The target is ubiquitin-conjugating enzyme E2 15 from Schizosaccharomyces pombe.

Target sequence: MPSSASEQLLRKQLKEIQKNPPQGFSVGLVDDKSIFEWEVMIIGPEDTLYEGGFFHATLSFPQDYPLMPPKMKFTTEIWHPNVHPNGEVCISILHPPGDDKYGYEDAGERWLPVHSPETILISVISMLSSPNDESPANIDAAKEFRENPQEFKKRVRRLVRRSIEMI

Starting nanobody, numbered sequentially along the chain: ELQLVESGGGLVQAGGSLTVSCAASGRTISNARMGWSRQAPGKERELVAVILLRGGTLYADTVKGRFTISRDNAKNTLYLQMNSLKPEDTAMYYCAAVFLDEPDKTYWGQGTQVTVSG

A model of the two together, with the target as the first chain:
Amino acid sequence: MPSSASEQLLRKQLKEIQKNPPQGFSVGLVDDKSIFEWEVMIIGPEDTLYEGGFFHATLSFPQDYPLMPPKMKFTTEIWHPNVHPNGEVCISILHPPGDDKYGYEDAGERWLPVHSPETILISVISMLSSPNDESPANIDAAKEFRENPQEFKKRVRRLVRRSIEMI
Amino acid sequence: ELQLVESGGGLVQAGGSLTVSCAASGRTISNARMGWSRQAPGKERELVAVILLRGGTLYADTVKGRFTISRDNAKNTLYLQMNSLKPEDTAMYYCAAVFLDEPDKTYWGQGTQVTVSG
């Protein structure tokens, strides 16, 4: 196993987050053979439309972490403006620095090497509490959120129920 | 072929404790996230506890602090320790598994009945 700076940092960060996980999260490795692939189980935060749901996601870290952000992908079906239909989480903290693709975001809101898995998960809680429809990853969800909030709520709550009826 | 077989259910008085087990055969559970769900009469099935491949756990609020999920990969068995049981915990309890190589498929057991009187 190579002992890169990235690998050493991720081992430290995994131990730290497992000792004191953010409320409503559980974190572990997908496979003991790679420190770069994590799984996360998330309970939808209180006072959100996602309340009480059980959502599974993966974090895939790049070899040059923490210079570049990980990718986070829900494997449990979720309906959210900032989650791509394929499950990929699309929020500013996870966008690479200096990428013209995200030039509509303030540079200070993008990924910075001082960020950690903990700050990412806190940002995911913020995303669930306050969907951002200005630059959506799921256009249909953003449109529904803005134009038909009662139908958006019904769809989200149906998927929350599905998440607790399935693992 | 994978089979999940729950056991250990029964009748218990309110405030009591009970452990249910789920024995897996046909595949090892070391590469599966696993969980316990329950279904009371007239209600939808609900997930109450999950254990990740490397031991991280998460609980529904209704059982947090009272129930403990664990696994023994050497025995290929999942457990749910239920303490401070209440009549509302009465349900059929189902074991579930999702394997790394089949992320879209949930395997279910047949269930074991837990009845809390009193």

All structures and outcomes here are model predictions, plausible but unverified by measurement.

After p.Met34Ile, the binder is predicted to hold the target about as tightly as the starting design, the initial baseline. Both side chains at this CDR1 position only graze target Ile167, so the hydrophobic swap probably has little to act on. Met34 stays.

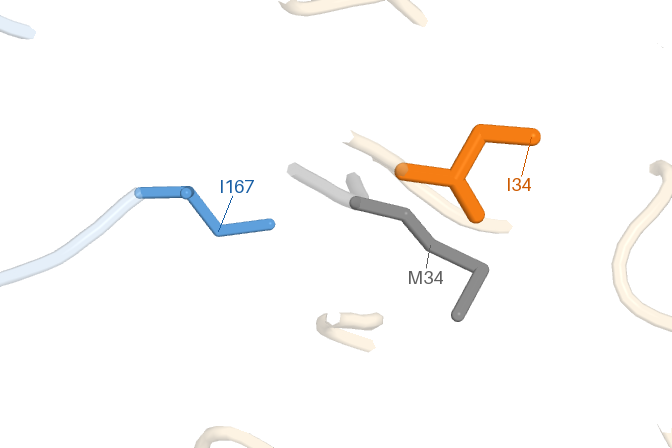
p.Met34Ile beside target Ile167, with the old side chain gray, the new one orange and target residues blue. Each close-up shows one of several predicted models, with close polar atoms joined by dashes; the text counts only contacts that most of the models share.

Computed against the baseline, p.Thr106Ser is flat for binding. In CDR3, Thr106 rests on target Ile167, while the smaller serine meets the neighboring Met166. Binder Arg33 picks up contact with target Ile167, which may offset the lost methyl group. The mutation is dropped.

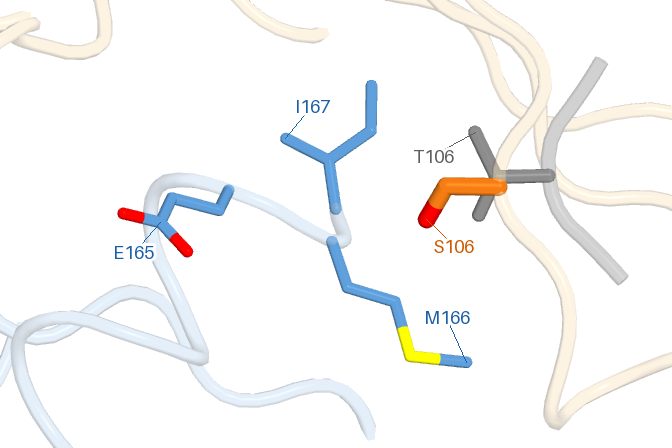
p.Thr106Ser with target Glu165, Met166 and Ile167.

For the p.Leu58Tyr candidate, the modelled interface binds worse. Leu58 in CDR2 lies against target Gly24, Phe25, Ser26, Met41, Ile43 and Phe54. Tyrosine keeps only Met41 and Ile43 of these, suggesting that its long, rigid ring fits the patch poorly. The baseline stands.

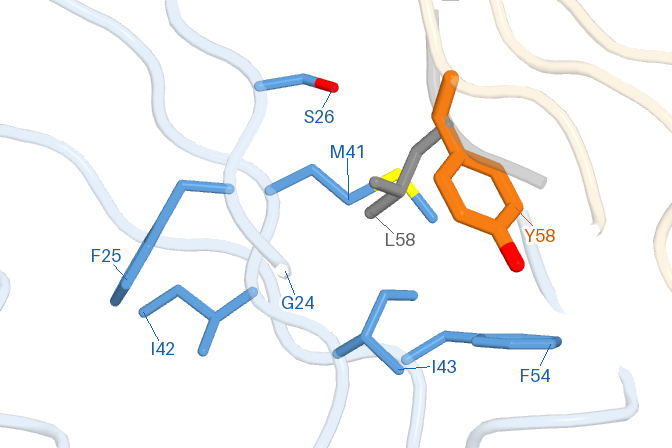
p.Leu58Tyr with target Gly24 to Ser26, Met41 to Ile43, and Phe54.

Against the target, p.Leu53Arg makes for a far better predicted binder. Leu53 in CDR2 offers only a backbone hydrogen bond to target Glu39. Arginine keeps that bond, lies along the glutamate and forms a salt bridge with it. No other contact changes, so pairing with this acidic strand residue is the likely source of the gain. This candidate becomes the baseline.

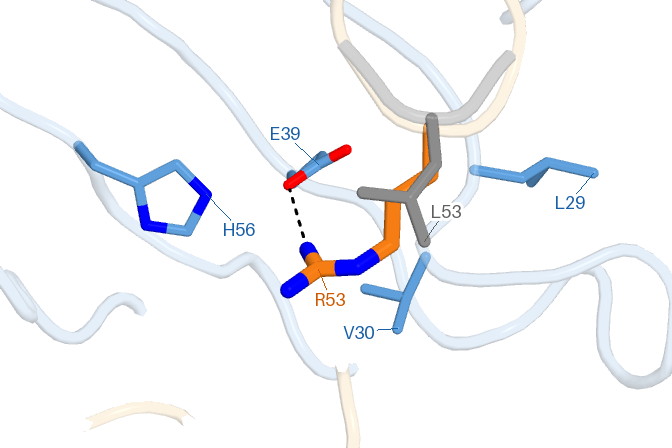
p.Leu53Arg with target Leu29, Val30, Glu39 and His56.

The p.Arg33His candidate's affinity is estimated to be far lower than the baseline's. Arg33 in CDR1 forms a salt bridge with target Glu39 and both touches and hydrogen-bonds to target His56. Histidine is shorter and mostly neutral, so it may be unable to serve both partners, although the model cannot place this binder reliably enough to tell. Arg33 is retained.

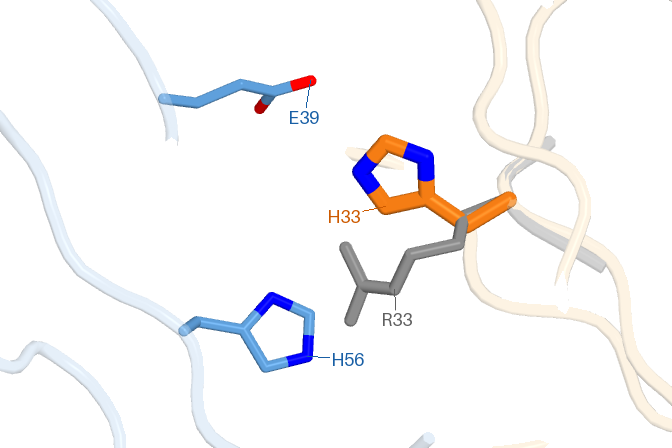
p.Arg33His near target Glu39 and His56, with the old binder overlaid on the new pose.

After p.Arg54Gly, the binder is expected to hold on more loosely than the baseline. Arg54 in CDR2 contacts target Leu29, Asp31 and Asp32, forming a salt bridge with the last. Glycine makes no lasting contact, and binder Arg53 also loses its hydrogen bond and salt bridge to target Glu39. A more flexible loop could explain that effect on the neighbor. The mutation is discarded.

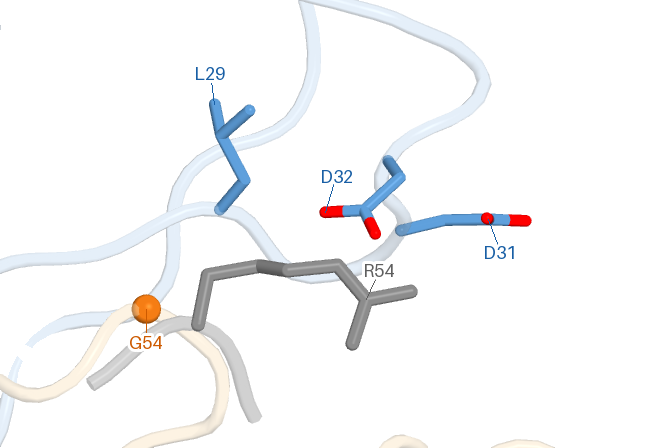
p.Arg54Gly with target Leu29, Asp31 and Asp32.

The computed outcome of p.Arg54Met + p.Leu100Arg is flat against the baseline. Methionine preserves the packing on target Leu29, Asp31 and Asp32 but cannot form the salt bridge. In CDR3, Arg100 keeps leucine's contact with target Val30 and adds a salt bridge to target Asp31. One charge pair may be replacing another, but neither mutation is tested alone, and neither is kept.

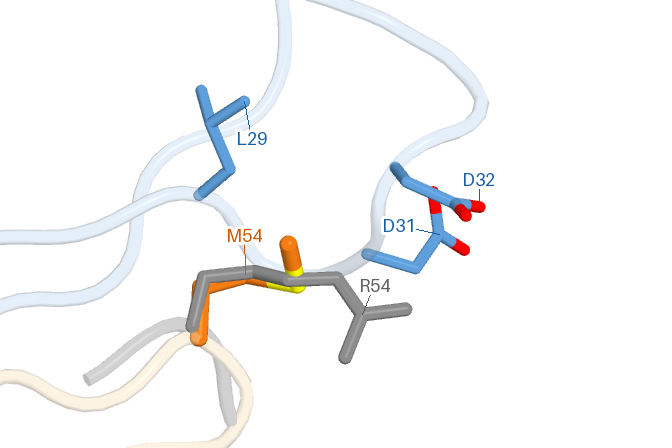
p.Arg54Met with target Leu29, Asp31 and Asp32.

For p.Arg53Lys + p.Leu58Ser, the interface is predicted to bind slightly better. Lys53 retains the backbone hydrogen bond and salt bridge to target Glu39, and adds packing and hydrogen bonds with target Leu29 and Val30. Ser58 gives up much of leucine's footprint, keeping target Met41 and Ile43, and hydrogen-bonds to target Ser26 as binder Thr57 loses its own bond there. This comparison cannot divide the credit between the two CDR2 mutations. Both enter the baseline.

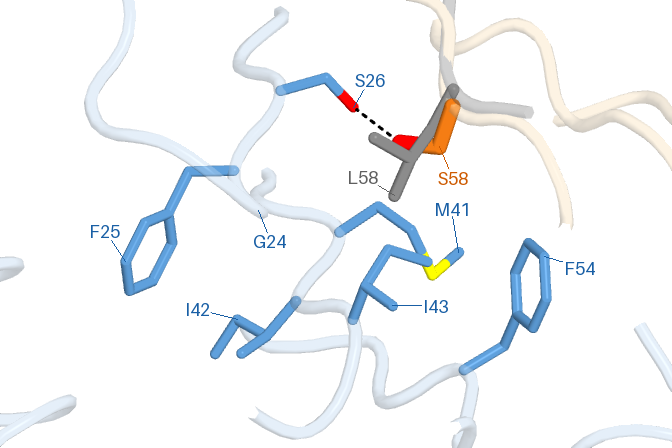
p.Leu58Ser with target Gly24 to Ser26, Met41 to Ile43, and Phe54.

In the model, p.Asn31His + p.Thr106Phe makes for a far worse binder. In the baseline, Asn31 of CDR1 only brushes target Asp32, and Thr106 sits against target Ile167. The candidate has no dependable bound arrangement. Phenylalanine may be too bulky where serine is tolerated, but the histidine could also be responsible. Both are dropped.

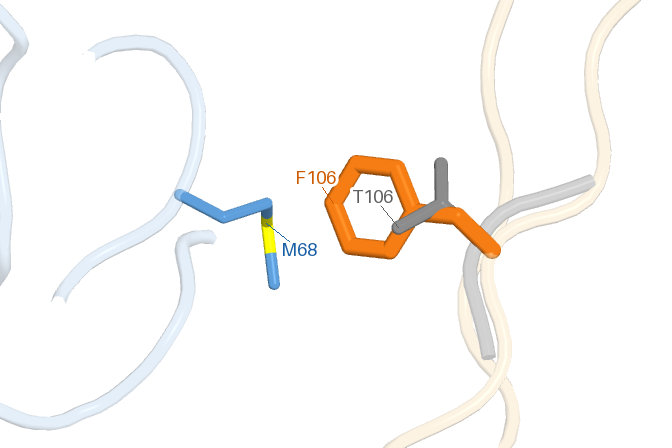
p.Thr106Phe near target Met68, with the old binder overlaid on the new pose.

The affinity of p.Val98Asn is estimated to be far below the baseline's. Val98 in CDR3 makes only marginal contact with target Ile167, and asparagine actually packs against it, so the local contacts do not explain the loss. Farther away, framework Leu47 loses its packing and backbone hydrogen bond with target Ile164. A polar amide may shift how the binder sits on this hydrophobic surface. Val98 stays.

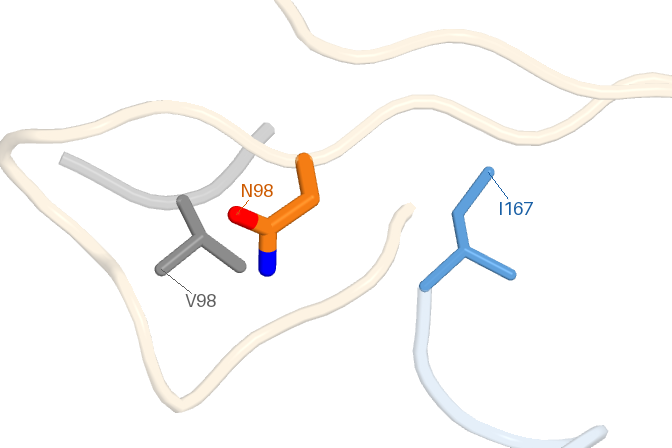
p.Val98Asn beside target Ile167.

After p.Arg54Tyr, the binder's predicted grip is looser than the baseline's. Tyrosine still contacts target Leu29 and Asp32, but hydrogen bonds replace the salt bridge to Asp32, and a backbone bond to target Gln18 disappears. A new salt bridge from binder Lys53 to target Asp31 does not rescue the candidate. Like glycine, tyrosine removes a positive charge near this acidic loop without adding another, which may be their shared cost. Arg54 remains.

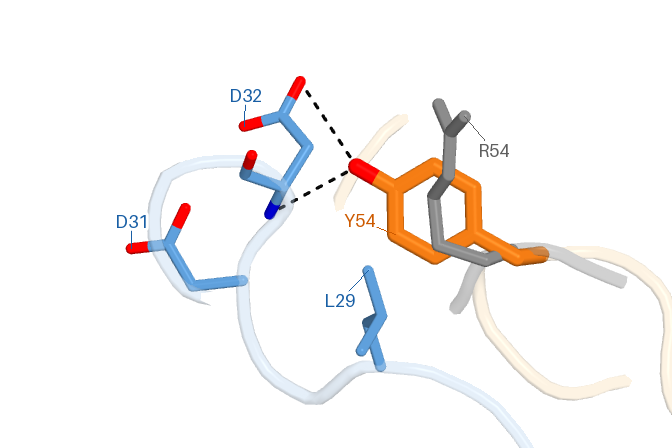
p.Arg54Tyr with target Leu29, Asp31 and Asp32.

Computed against the baseline, p.Leu52Tyr is strongly negative for binding. Leu52 in CDR2 nestles against the target's strands at Ser26, Val27, Glu39, Val40 and Met41. With tyrosine, the model finds no convincing way to seat the binder. The site probably suits a compact aliphatic side chain and lacks room for the ring. Leu52 is kept.

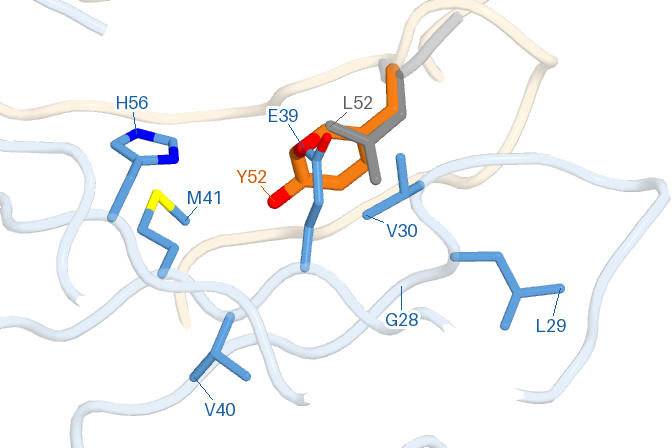
p.Leu52Tyr near target Gly28 to Val30, Glu39 to Met41, and His56, with the old binder overlaid on the new pose.

For the p.Lys53Arg candidate, the modelled interface binds better. Arginine gives up lysine's contacts with target Leu29 and Val30, keeps the hydrogen bond and salt bridge to target Glu39, and again lies against that glutamate. Close engagement of this residue seems to matter more than a wider spread of contacts. The candidate becomes the baseline. It differs from the earlier Arg53 baseline only by Ser58, so the successive gains imply that serine also helps.

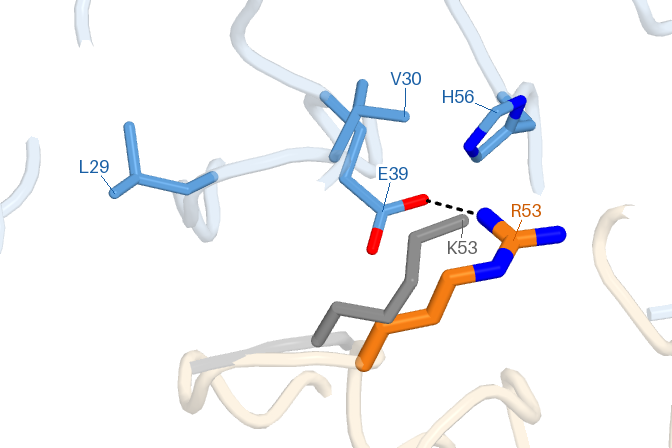
p.Lys53Arg with target Leu29, Val30, Glu39 and His56.

Against the target, p.Gly56Asn + p.Ser58Lys is predicted to make a far worse binder. In CDR2, Gly56 skims target Ser26 and Val27, while Ser58 hydrogen-bonds to target Ser26 and touches target Met41. The candidate's placement is too uncertain to assign new contacts. Both mutations add bulk near the target's strands, so crowding is plausible, but neither can be singled out. Neither is adopted.

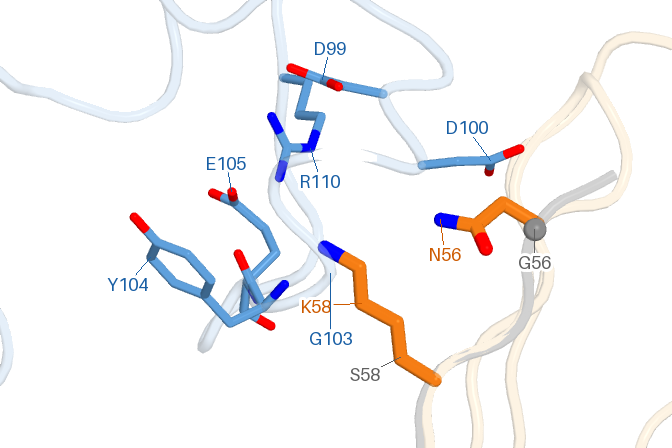
p.Gly56Asn + p.Ser58Lys near target Asp99, Asp100, Tyr104, Glu105 and Arg110, with the old binder overlaid on the new pose.

The best design overall carries p.Leu53Arg + p.Leu58Ser. It is predicted to bind far better than the starting nanobody, with a confidently modelled interface.

Final sequence: ELQLVESGGGLVQAGGSLTVSCAASGRTISNARMGWSRQAPGKERELVAVILRRGGTSYADTVKGRFTISRDNAKNTLYLQMNSLKPEDTAMYYCAAVFLDEPDKTYWGQGTQVTVSG

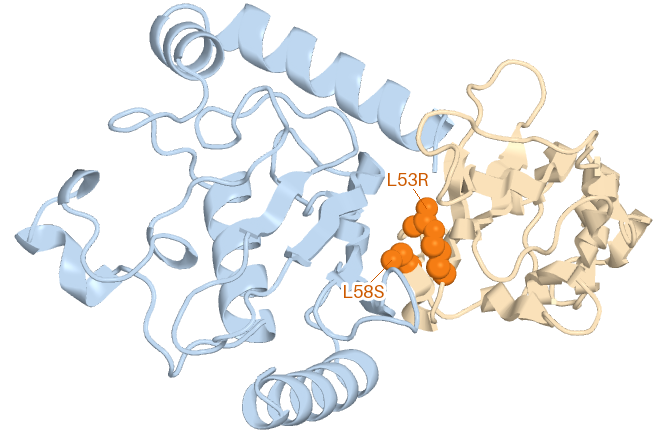
The final complex, with the target pale blue, the binder pale orange and the side chains from p.Leu53Arg + p.Leu58Ser as orange spheres.

The predictions favor a binder that meets this target's acidic residues with long, positively charged side chains. Arginine at binder position 53, paired with target Glu39, gives the clearest gain and outperforms both leucine and lysine. Arginine is also preferred at 54, facing target Asp32, and at 33, against target His56. On the target's strands, the model favors leucine at binder position 52 and a small, hydrogen-bonding serine at 58.

Binder Leu47, Val50, Ala96 and Val98 cover the hydrophobic surface formed by target Met41, Phe54, Ile164 and Ile167, though only position 98 is tested among them. Conservative swaps at binder positions 34 and 106 change little. The predictions argue against tyrosine at 52 or 58, histidine at 33, a polar amide at 98, and any uncompensated loss of the positive charge at 54.